Biochemist: An arginine stands at the rim of a largely hydrophobic, helical patch on our target, the flagellar protein FliS from Azospirillaceae.

The target sequence is: MPSNPYSKATGAYRSANLTLPPVRGIAALLERCQQHAAAASRHAGEGSFDLYAREIDAAINILTGLSLYVGAYLPAPDAQGWQQMLSGLIMALGRSAAGQDVAQRVRACHDRIASLRLLWIKLAGFDRQEPPPLYPVPRRPLLAGDRHG

The starting minibinder is: MLSKKELGGLLAFFIELVIAEGEDEKEIQAAFKEIAKKKTDLSDKEIDELFESMLKKFKENEDEGLDEVNKLFS

Modelled complex:
């Protein structure tokens, strides 16, 4: 039974240059970023501009932090590619109120964040070598004080 | 050198990993400090105090923590 490179998955964080400390947590944060964008789209559709702006700021904070993180830990060509994608997305979110159909423009950003999250998961080496979960898994742990809006 | 806004984003990013995703507080603080030492003129003590005080704020109320980040690092 060949274990091949993936048999060392638990050790890969230390030896395969994917030993970025919060790799699993970053995928979950990108999901939270999607949630912020979805909420911002709803608030824009309802005319709740103050709530929209707070959600946009929260999404931008996550993407900004990720951009600095990859700049610190990924090799320069990979870091540059990620930072270019993140910069474009940050700009699109920040400018989403400057045109028509704000809710739709934010939804487009939400979809781009979703694609970025999948790309991050592939980079981290978490593709299909695990048994399927018993049910679709919310990656994020449940914490006291979850917001319901 | 990080701008104030970049430092705030980085801080919120790492704190949310602790609070929302349950990452180890000490490991995350060390990662934040590693980047902040290289990209700011803050001392080790100032970096630790910034992280610890902001983490405490987020633990009390995440919305107020986010507001504080945006206020201090505008």
């Amino acid at each position: 039974m060949p274990s091949n490179p993936y048999s060392k998955a638990t050790g890969a964080y230390r030896s395969a240059n994917l030993t970025l400390p919060p790799v699993r947590g970053i995928a979950a944060l990108l999901e939270r970023c999607q949630q912020h964008a979805a909420a911002a789209s709803r608030h824009a559709g309802e005319g709740s501009f103050d709530l929209y702006a707070r959600e946009i700021d929260a999404a931008i904070n996550i993407l900004t932090g990720l951009s600095l993180y990859v700049g610190a830990y990924l090799p320069a060509p990979d870091a540059q590619g990620w930072q270019q994608m993140l910069s474009g997305l940050i700009m699109a979110l920040g400018r989403s109120a400057a045109g028509q159909d704000v809710a739709q423009r934010v939804r487009a950003c939400h979809d781009r964040i979703a694609s970025l999250r999948l790309l991050w998961i592939k980079l981290a080496g978490f593709d299909r070598q695990e048994p399927p979960p018993l049910y679709p898994v919310p990656r994020r742990p449940l914490l006291a004080g979850d917001r319901h809006g | 050198m990080l701008s104030k806004k970049e430092l705030g984003g980085l801080l919120a990013f790492f704190i949310e990993l602790v609070i929302a995703e349950g990452e180890d507080e000490k490991e995350i603080q060390a990662a934040f400090k590693e980047i902040a030492k290289k990209k700011t003129d803050l001392s080790d003590k100032e970096i630790d105090e910034l992280f610890e005080s902001m983490l405490k704020k987020f633990k009390e109320n995440e919305d107020e923590g986010l507001d504080e980040v945006n206020k201090l690092f505008s």

How do they meet?

Structural biologist: All structures and binding outcomes here are computational estimates, and none has been measured. The binder's first helix lies across the patch, with its E16 pairing with that arginine, target R32. Its second helix reaches target A72 and Y73, and its fourth makes polar contacts with target R32, R54 and N61.

Biochemist: Call the best design so far the incumbent, and build each variant on it. Binder A12 in helix 1 grazes target N61, while binder E62 in helix 4 forms a salt bridge with target R32. Does A12R/E62M strengthen predicted binding?

Structural biologist: No, predicted binding gets much weaker. The binder shifts, with R12 resting against target N61 and M62 finding no lasting partner. Losing the salt bridge may contribute, but the two replacements cannot be judged separately.

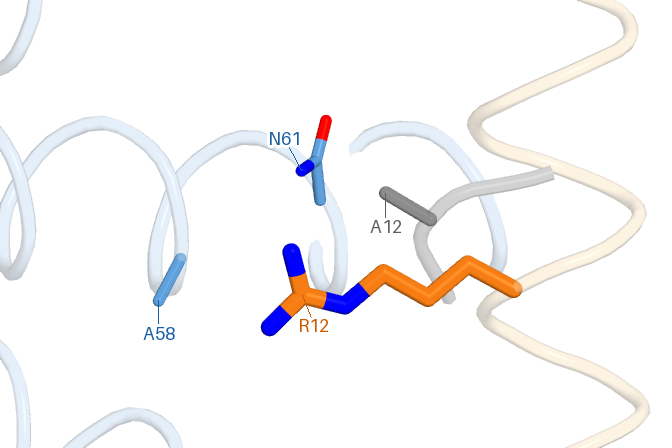
A12R near target A58 and N61, with the old side chain gray, the new one orange and target residues blue. In every panel, a dashed line is a polar contact in that particular model; some don't hold up in repeat predictions, and the text doesn't count them.

Biochemist: Binder F13 in helix 1 nestles among target I26, L29, I62, G65, L66 and Y69. Does F13I lose affinity in the model?

Structural biologist: Yes, much of the predicted affinity is lost, and no reliable bound arrangement emerges. Target G65 has no side chain, so it probably leaves a hollow that a flat ring fills better than a shorter, branched isoleucine.

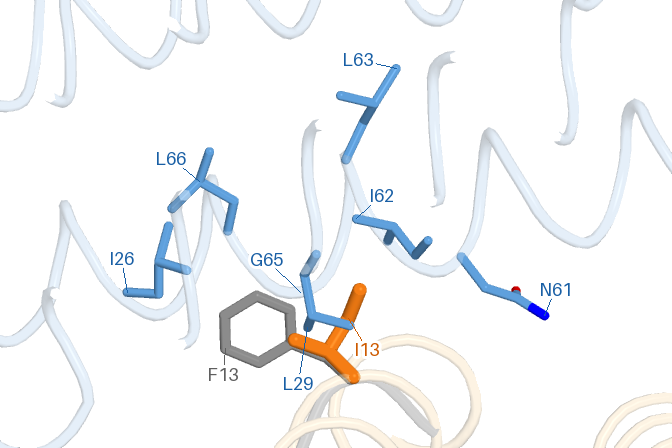
F13I laid onto the earlier pose, among target I26, L29, I62, G65 and L66.

Biochemist: Next door, binder F14 leans on target Y69. Is F14W a predicted improvement?

Structural biologist: No, a large predicted regression. The binder's placement becomes uncertain, so I can only suggest that the bulkier indole fits poorly beside that tyrosine.

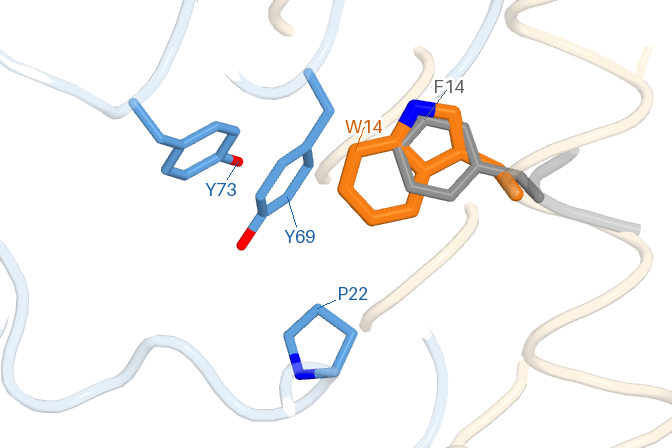
F14W with target P22, Y69 and Y73.

Biochemist: Binder L10, also in helix 1, lies against target L68. With L10Q, is modelled binding tightened or loosened?

Structural biologist: Greatly loosened, by the look of the prediction, which offers no trustworthy pose. A polar amide is presumably a poor substitute in a contact between leucines.

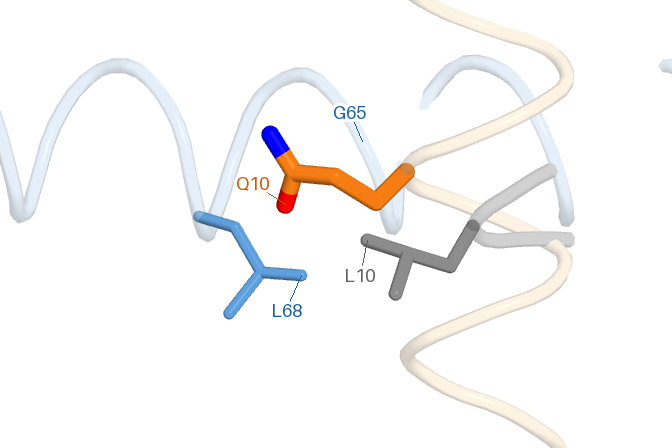
L10Q beside target G65 and L68.

Biochemist: Back to binder A12 and its faint contact with target N61. True or false: A12Y is expected to favor binding.

Structural biologist: True, by a large predicted margin, and it becomes the incumbent. Y12 lies against target A58, N61 and I62. As the pose adjusts, binder L66 meets target A58 and binder E21 hydrogen-bonds to the backbone of target G25, though some packing at target P22 and A28 goes. The ring likely covers surface that alanine cannot reach.

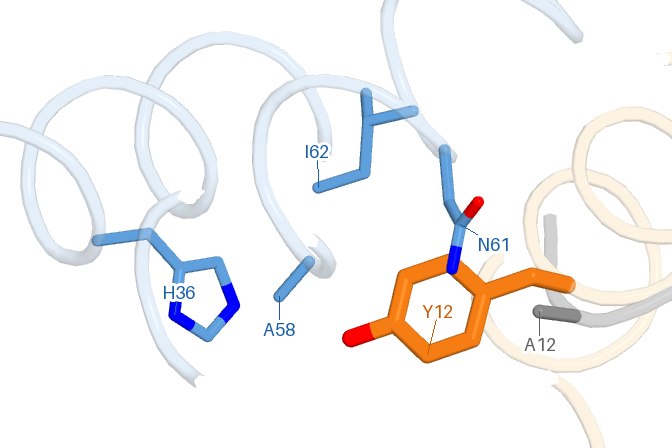
A12Y with target H36, A58, N61 and I62.

Biochemist: Binder Y12 now covers that surface, while binder E27 in helix 2 only brushes target L18 and T19. After Y12A/E27V, is the binder predicted to attach better?

Structural biologist: No, it is predicted to attach far less well. In a shifted pose, A12 contacts only target N61, and V27 holds nothing consistently. Since this undoes the previous gain, the missing ring is the likely cause, although valine's share is unknown.

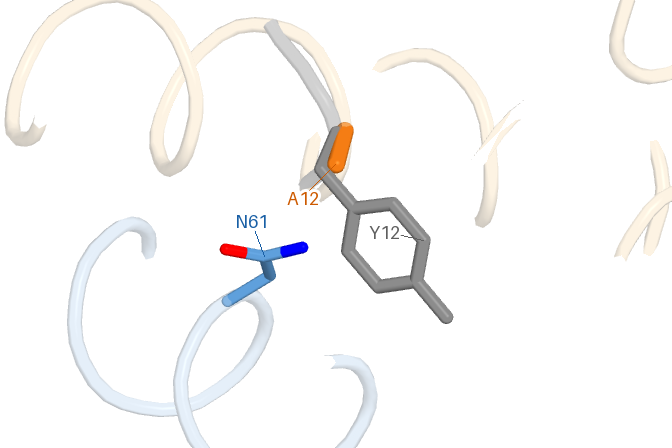
Y12A near target N61, with the old binder laid onto the new pose.

Biochemist: Take binder Y12 again, on target A58, N61 and I62, along with binder E34 in helix 2, which touches and hydrogen-bonds to target Y73. Does Y12E/E34I strengthen computed binding?

Structural biologist: No, computed binding gets much weaker, with no dependable pose. One replacement puts a charge where a ring was packed, and the other removes a hydrogen-bonding group. Either could be costly.

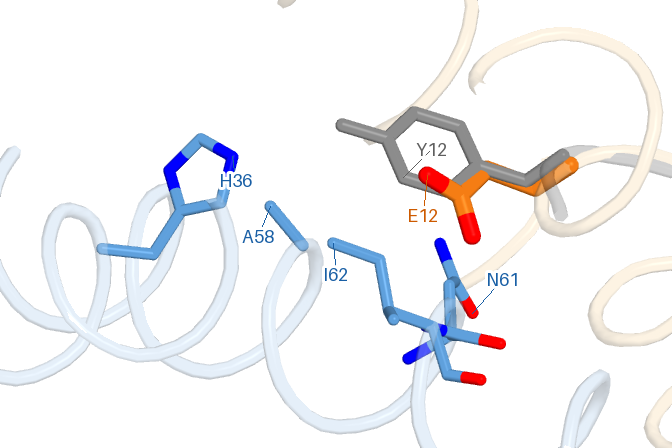
Y12E laid onto the earlier pose, near target H36, A58, N61 and I62.

Biochemist: Binder E21, at the end of helix 1, sits against target G25 and hydrogen-bonds to its backbone. Does E21Q lose predicted affinity?

Structural biologist: Yes, predicted affinity is lost. The pose moves, yet Q21 keeps both interactions, so the contacts do not explain the decline.

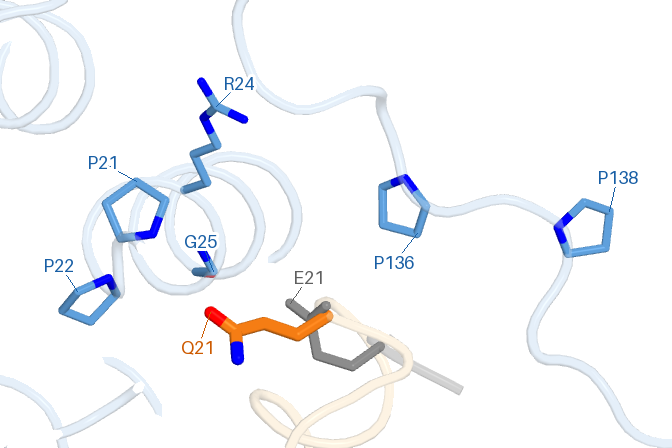
E21Q near target P22, R24 and G25.

Biochemist: Binder E62 still pairs with target R32. Does E62K represent an improvement in modelled binding?

Structural biologist: No, a modelled regression. K62 places a positive charge near the arginine. Trading attraction for repulsion probably outweighs a new contact between binder E16 and target L29.

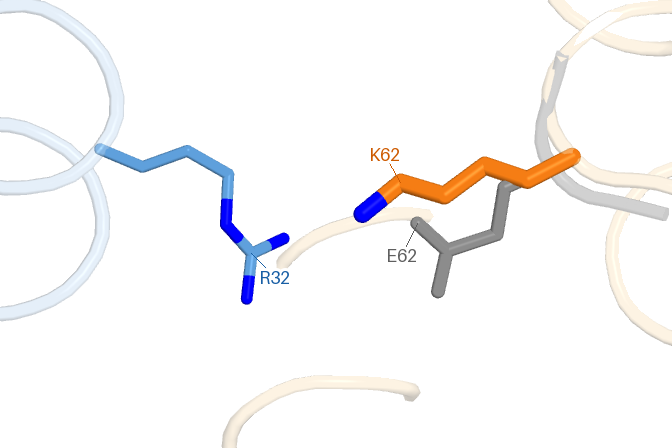
E62K beside target R32.

Biochemist: Binder F13 occupies the hollow around target L29, G65 and L66. Does F13V tighten or loosen predicted binding?

Structural biologist: The prediction is much looser binding, without a credible docked position. Valine is smaller even than isoleucine and likely leaves the hollow unfilled.

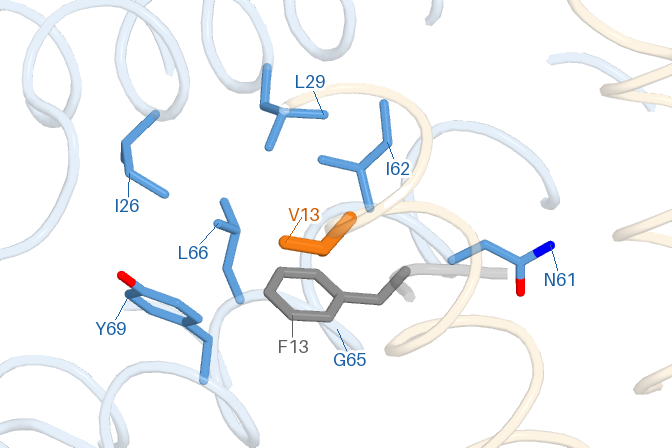
F13V among target I26, L29, I62, G65, L66 and Y69.

Biochemist: Binder E21 has its hydrogen bond to target G25, and binder D63 in helix 4 skims target R54. True or false: E21H/D63H would favor binding in the model.

Structural biologist: False; it is predicted to disfavor binding. The binder shifts, H21 only grazes target G25 and A28, and H63 stays marginal at target R54. The lost hydrogen bond might matter, but neither replacement is isolated.

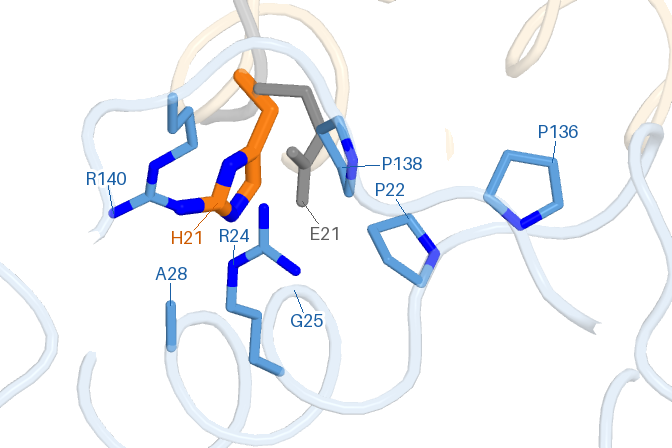
E21H near target P22, R24, G25 and A28.

Biochemist: Staying with binder E21 against target G25, is attachment expected to be better after E21W?

Structural biologist: No, it is expected to be poorer. The pose changes, W21 lies against target R24, G25 and A28, and binder E16 gains target L29. The hydrogen bond goes, but E21Q keeps it and also declines, so that is hardly a full explanation.

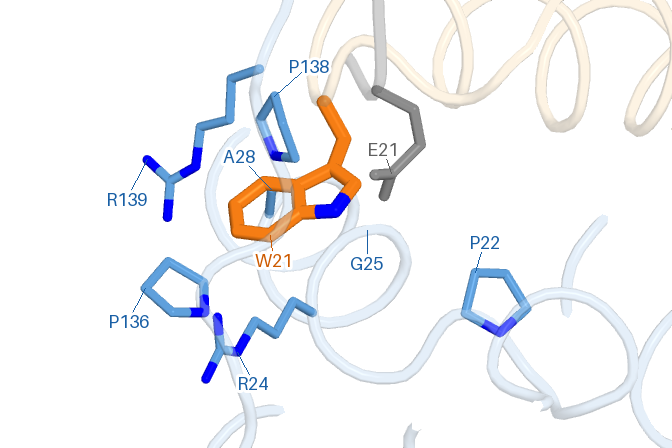
E21W near target P22, R24, G25 and A28.

Biochemist: Binder I19 in helix 1 has no persistent target contact, and binder L66 in helix 4 rests on target A58. Does I19V/L66Q strengthen predicted binding?

Structural biologist: Yes, predicted binding strengthens, and both replacements join Y12 in the incumbent. In the adjusted pose, Q66 hydrogen-bonds to the backbone of target R54, V19 brushes target R32, and binder E16 reaches target L29. An amide plausibly suits this polar edge, though the credit belongs to the pair.

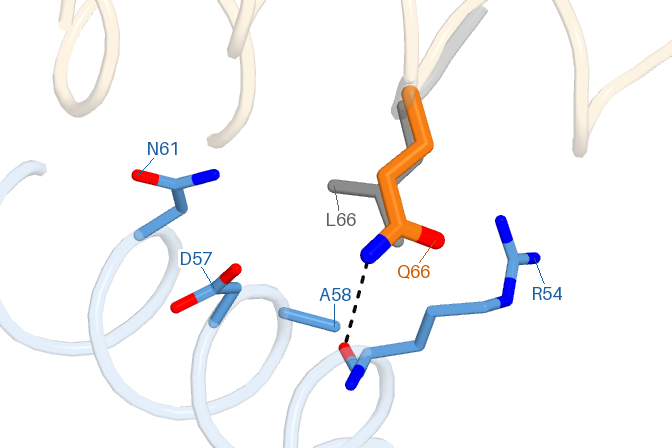
L66Q with target R54, D57, A58 and N61.

Biochemist: In this incumbent, binder E21 still bonds to target G25, while binder K56 in helix 3 has no stable target partner. Does E21Q/K56E lose computed affinity?

Structural biologist: No, it gains computed affinity, and both are carried forward. Q21 lies against target G25 and A28 without the hydrogen bond, and E56 remains unengaged. E21Q alone fared worse earlier, so the difference could come from K56E, perhaps through overall charge, or from the I19V/L66Q background. The contacts cannot settle it.

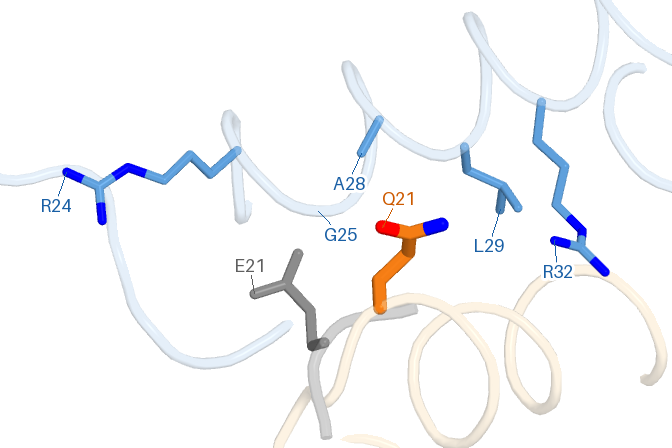
E21Q with target R24, G25, A28, L29 and R32.

Biochemist: Binder F13 still touches target I26, L29, I62, G65, L66 and Y69, and binder I35 in helix 2 meets target A72. With F13Y/I35Y, is modelled binding tighter or looser?

Structural biologist: Far looser, according to the model. Binder Y13 keeps only target L29, G65 and L66, while binder Y35 merely skims the area around target A72. The binder moves, losing contacts at target G25 and I26. A hydroxyl may be unwelcome in the hydrophobic hollow, but the added bulk at binder position 35 could also be responsible.

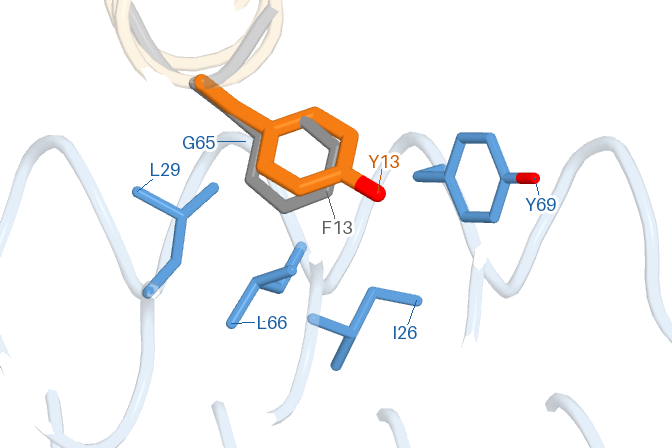
F13Y among target I26, L29, G65, L66 and Y69, with the old binder laid onto the new pose.

Biochemist: Binder E27 now makes no sustained contact with the target. True or false: E27K is predicted to favor binding.

Structural biologist: False; predicted binding is essentially unaffected, and the incumbent stays. K27 is equally unengaged, which probably explains why reversing the charge matters so little.

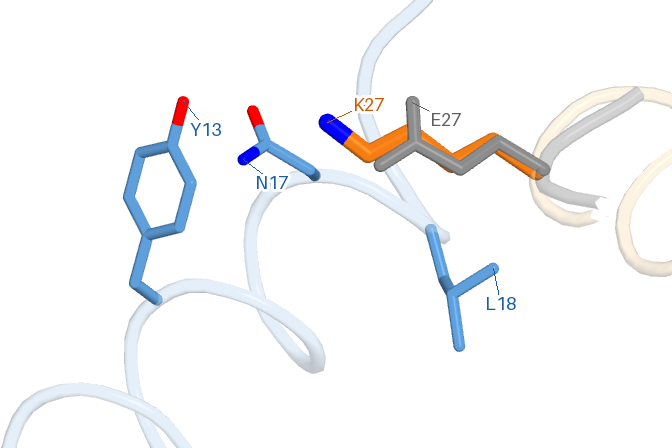
E27K near target Y13, N17 and L18, with the old binder laid onto the new pose.

Biochemist: Combine that free binder E27 with binder N70 in helix 4, which hydrogen-bonds to target N61. After E27D/N70Y, does the modelled binder attach better?

Structural biologist: No, it is predicted to attach about as before, so neither replacement is kept. D27 has no regular partner, and Y70 gives up the hydrogen bond for a light touch on target D57. That bond seems dispensable, unless something compensates for it.

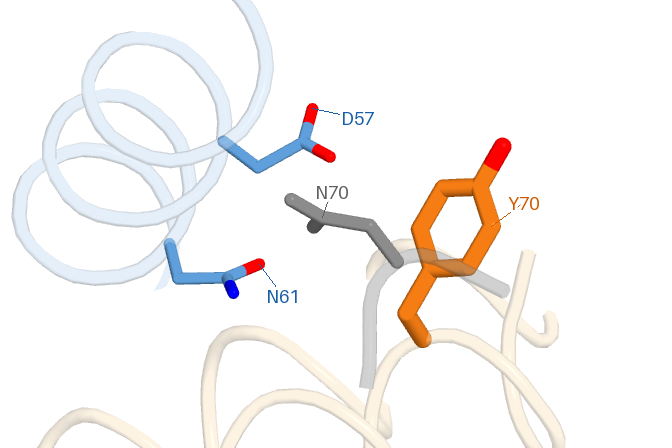
N70Y beside target D57 and N61.

Biochemist: Binder F13 remains seated over target G65 and its hydrophobic neighbors. Does F13V strengthen predicted binding on the present incumbent?

Structural biologist: No, predicted binding again gets much weaker, and the pose is unresolved. The gains elsewhere apparently cannot make up for the ring.

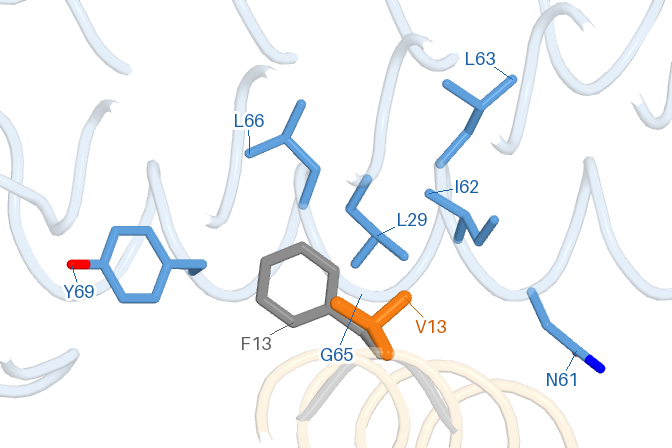
F13V laid onto the earlier pose, among target L29, I62, G65, L66 and Y69.

Biochemist: Which design comes out best overall?

Structural biologist: The one carrying A12Y/I19V/E21Q/K56E/L66Q. It has a confidently modelled interface and is predicted to bind far better than the start.

Its sequence is: MLSKKELGGLLYFFIELVVAQGEDEKEIQAAFKEIAKKKTDLSDKEIDELFESMLEKFKENEDEGQDEVNKLFS

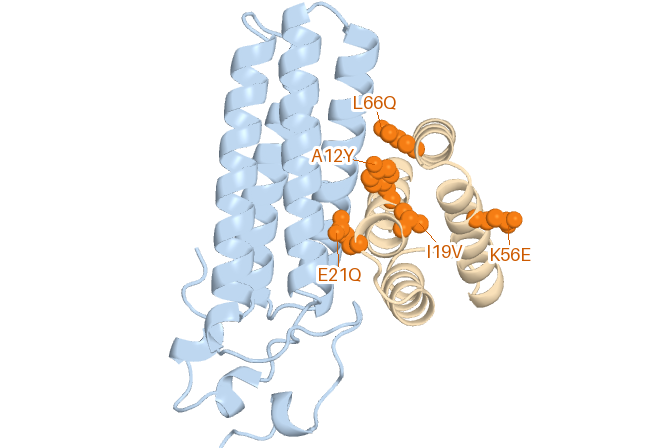
The final complex, with the target pale blue, the binder pale orange and side chains that differ from the start as orange spheres.

Biochemist: What does this target want from a binder?

Structural biologist: The predictions favor a hydrophobic face on helix 1, centered on binder F13 in the hollow over target G65. Binder Y12 extends that face across target A58, N61 and I62, and is the only gain traced to a single replacement. They also favor keeping binder L10 against target L68 and binder F14 against target Y69.

Around that core, they favor polar partners for the target's arginines. Binder E16 and E62 pair with target R32, and binder D63 and D67 with target R54, although only E62 is tested alone. Binder Q66 reaches the backbone of target R54 and is favored together with V19, as binder Q21 is together with E56. Binder position 27 appears tolerant of either charge, and position 70 may also have some freedom.

The predictions argue against small branched side chains at binder position 13, glutamine at 10, tryptophan at 14, giving up the ring at 12, and a positive charge at 62 facing target R32.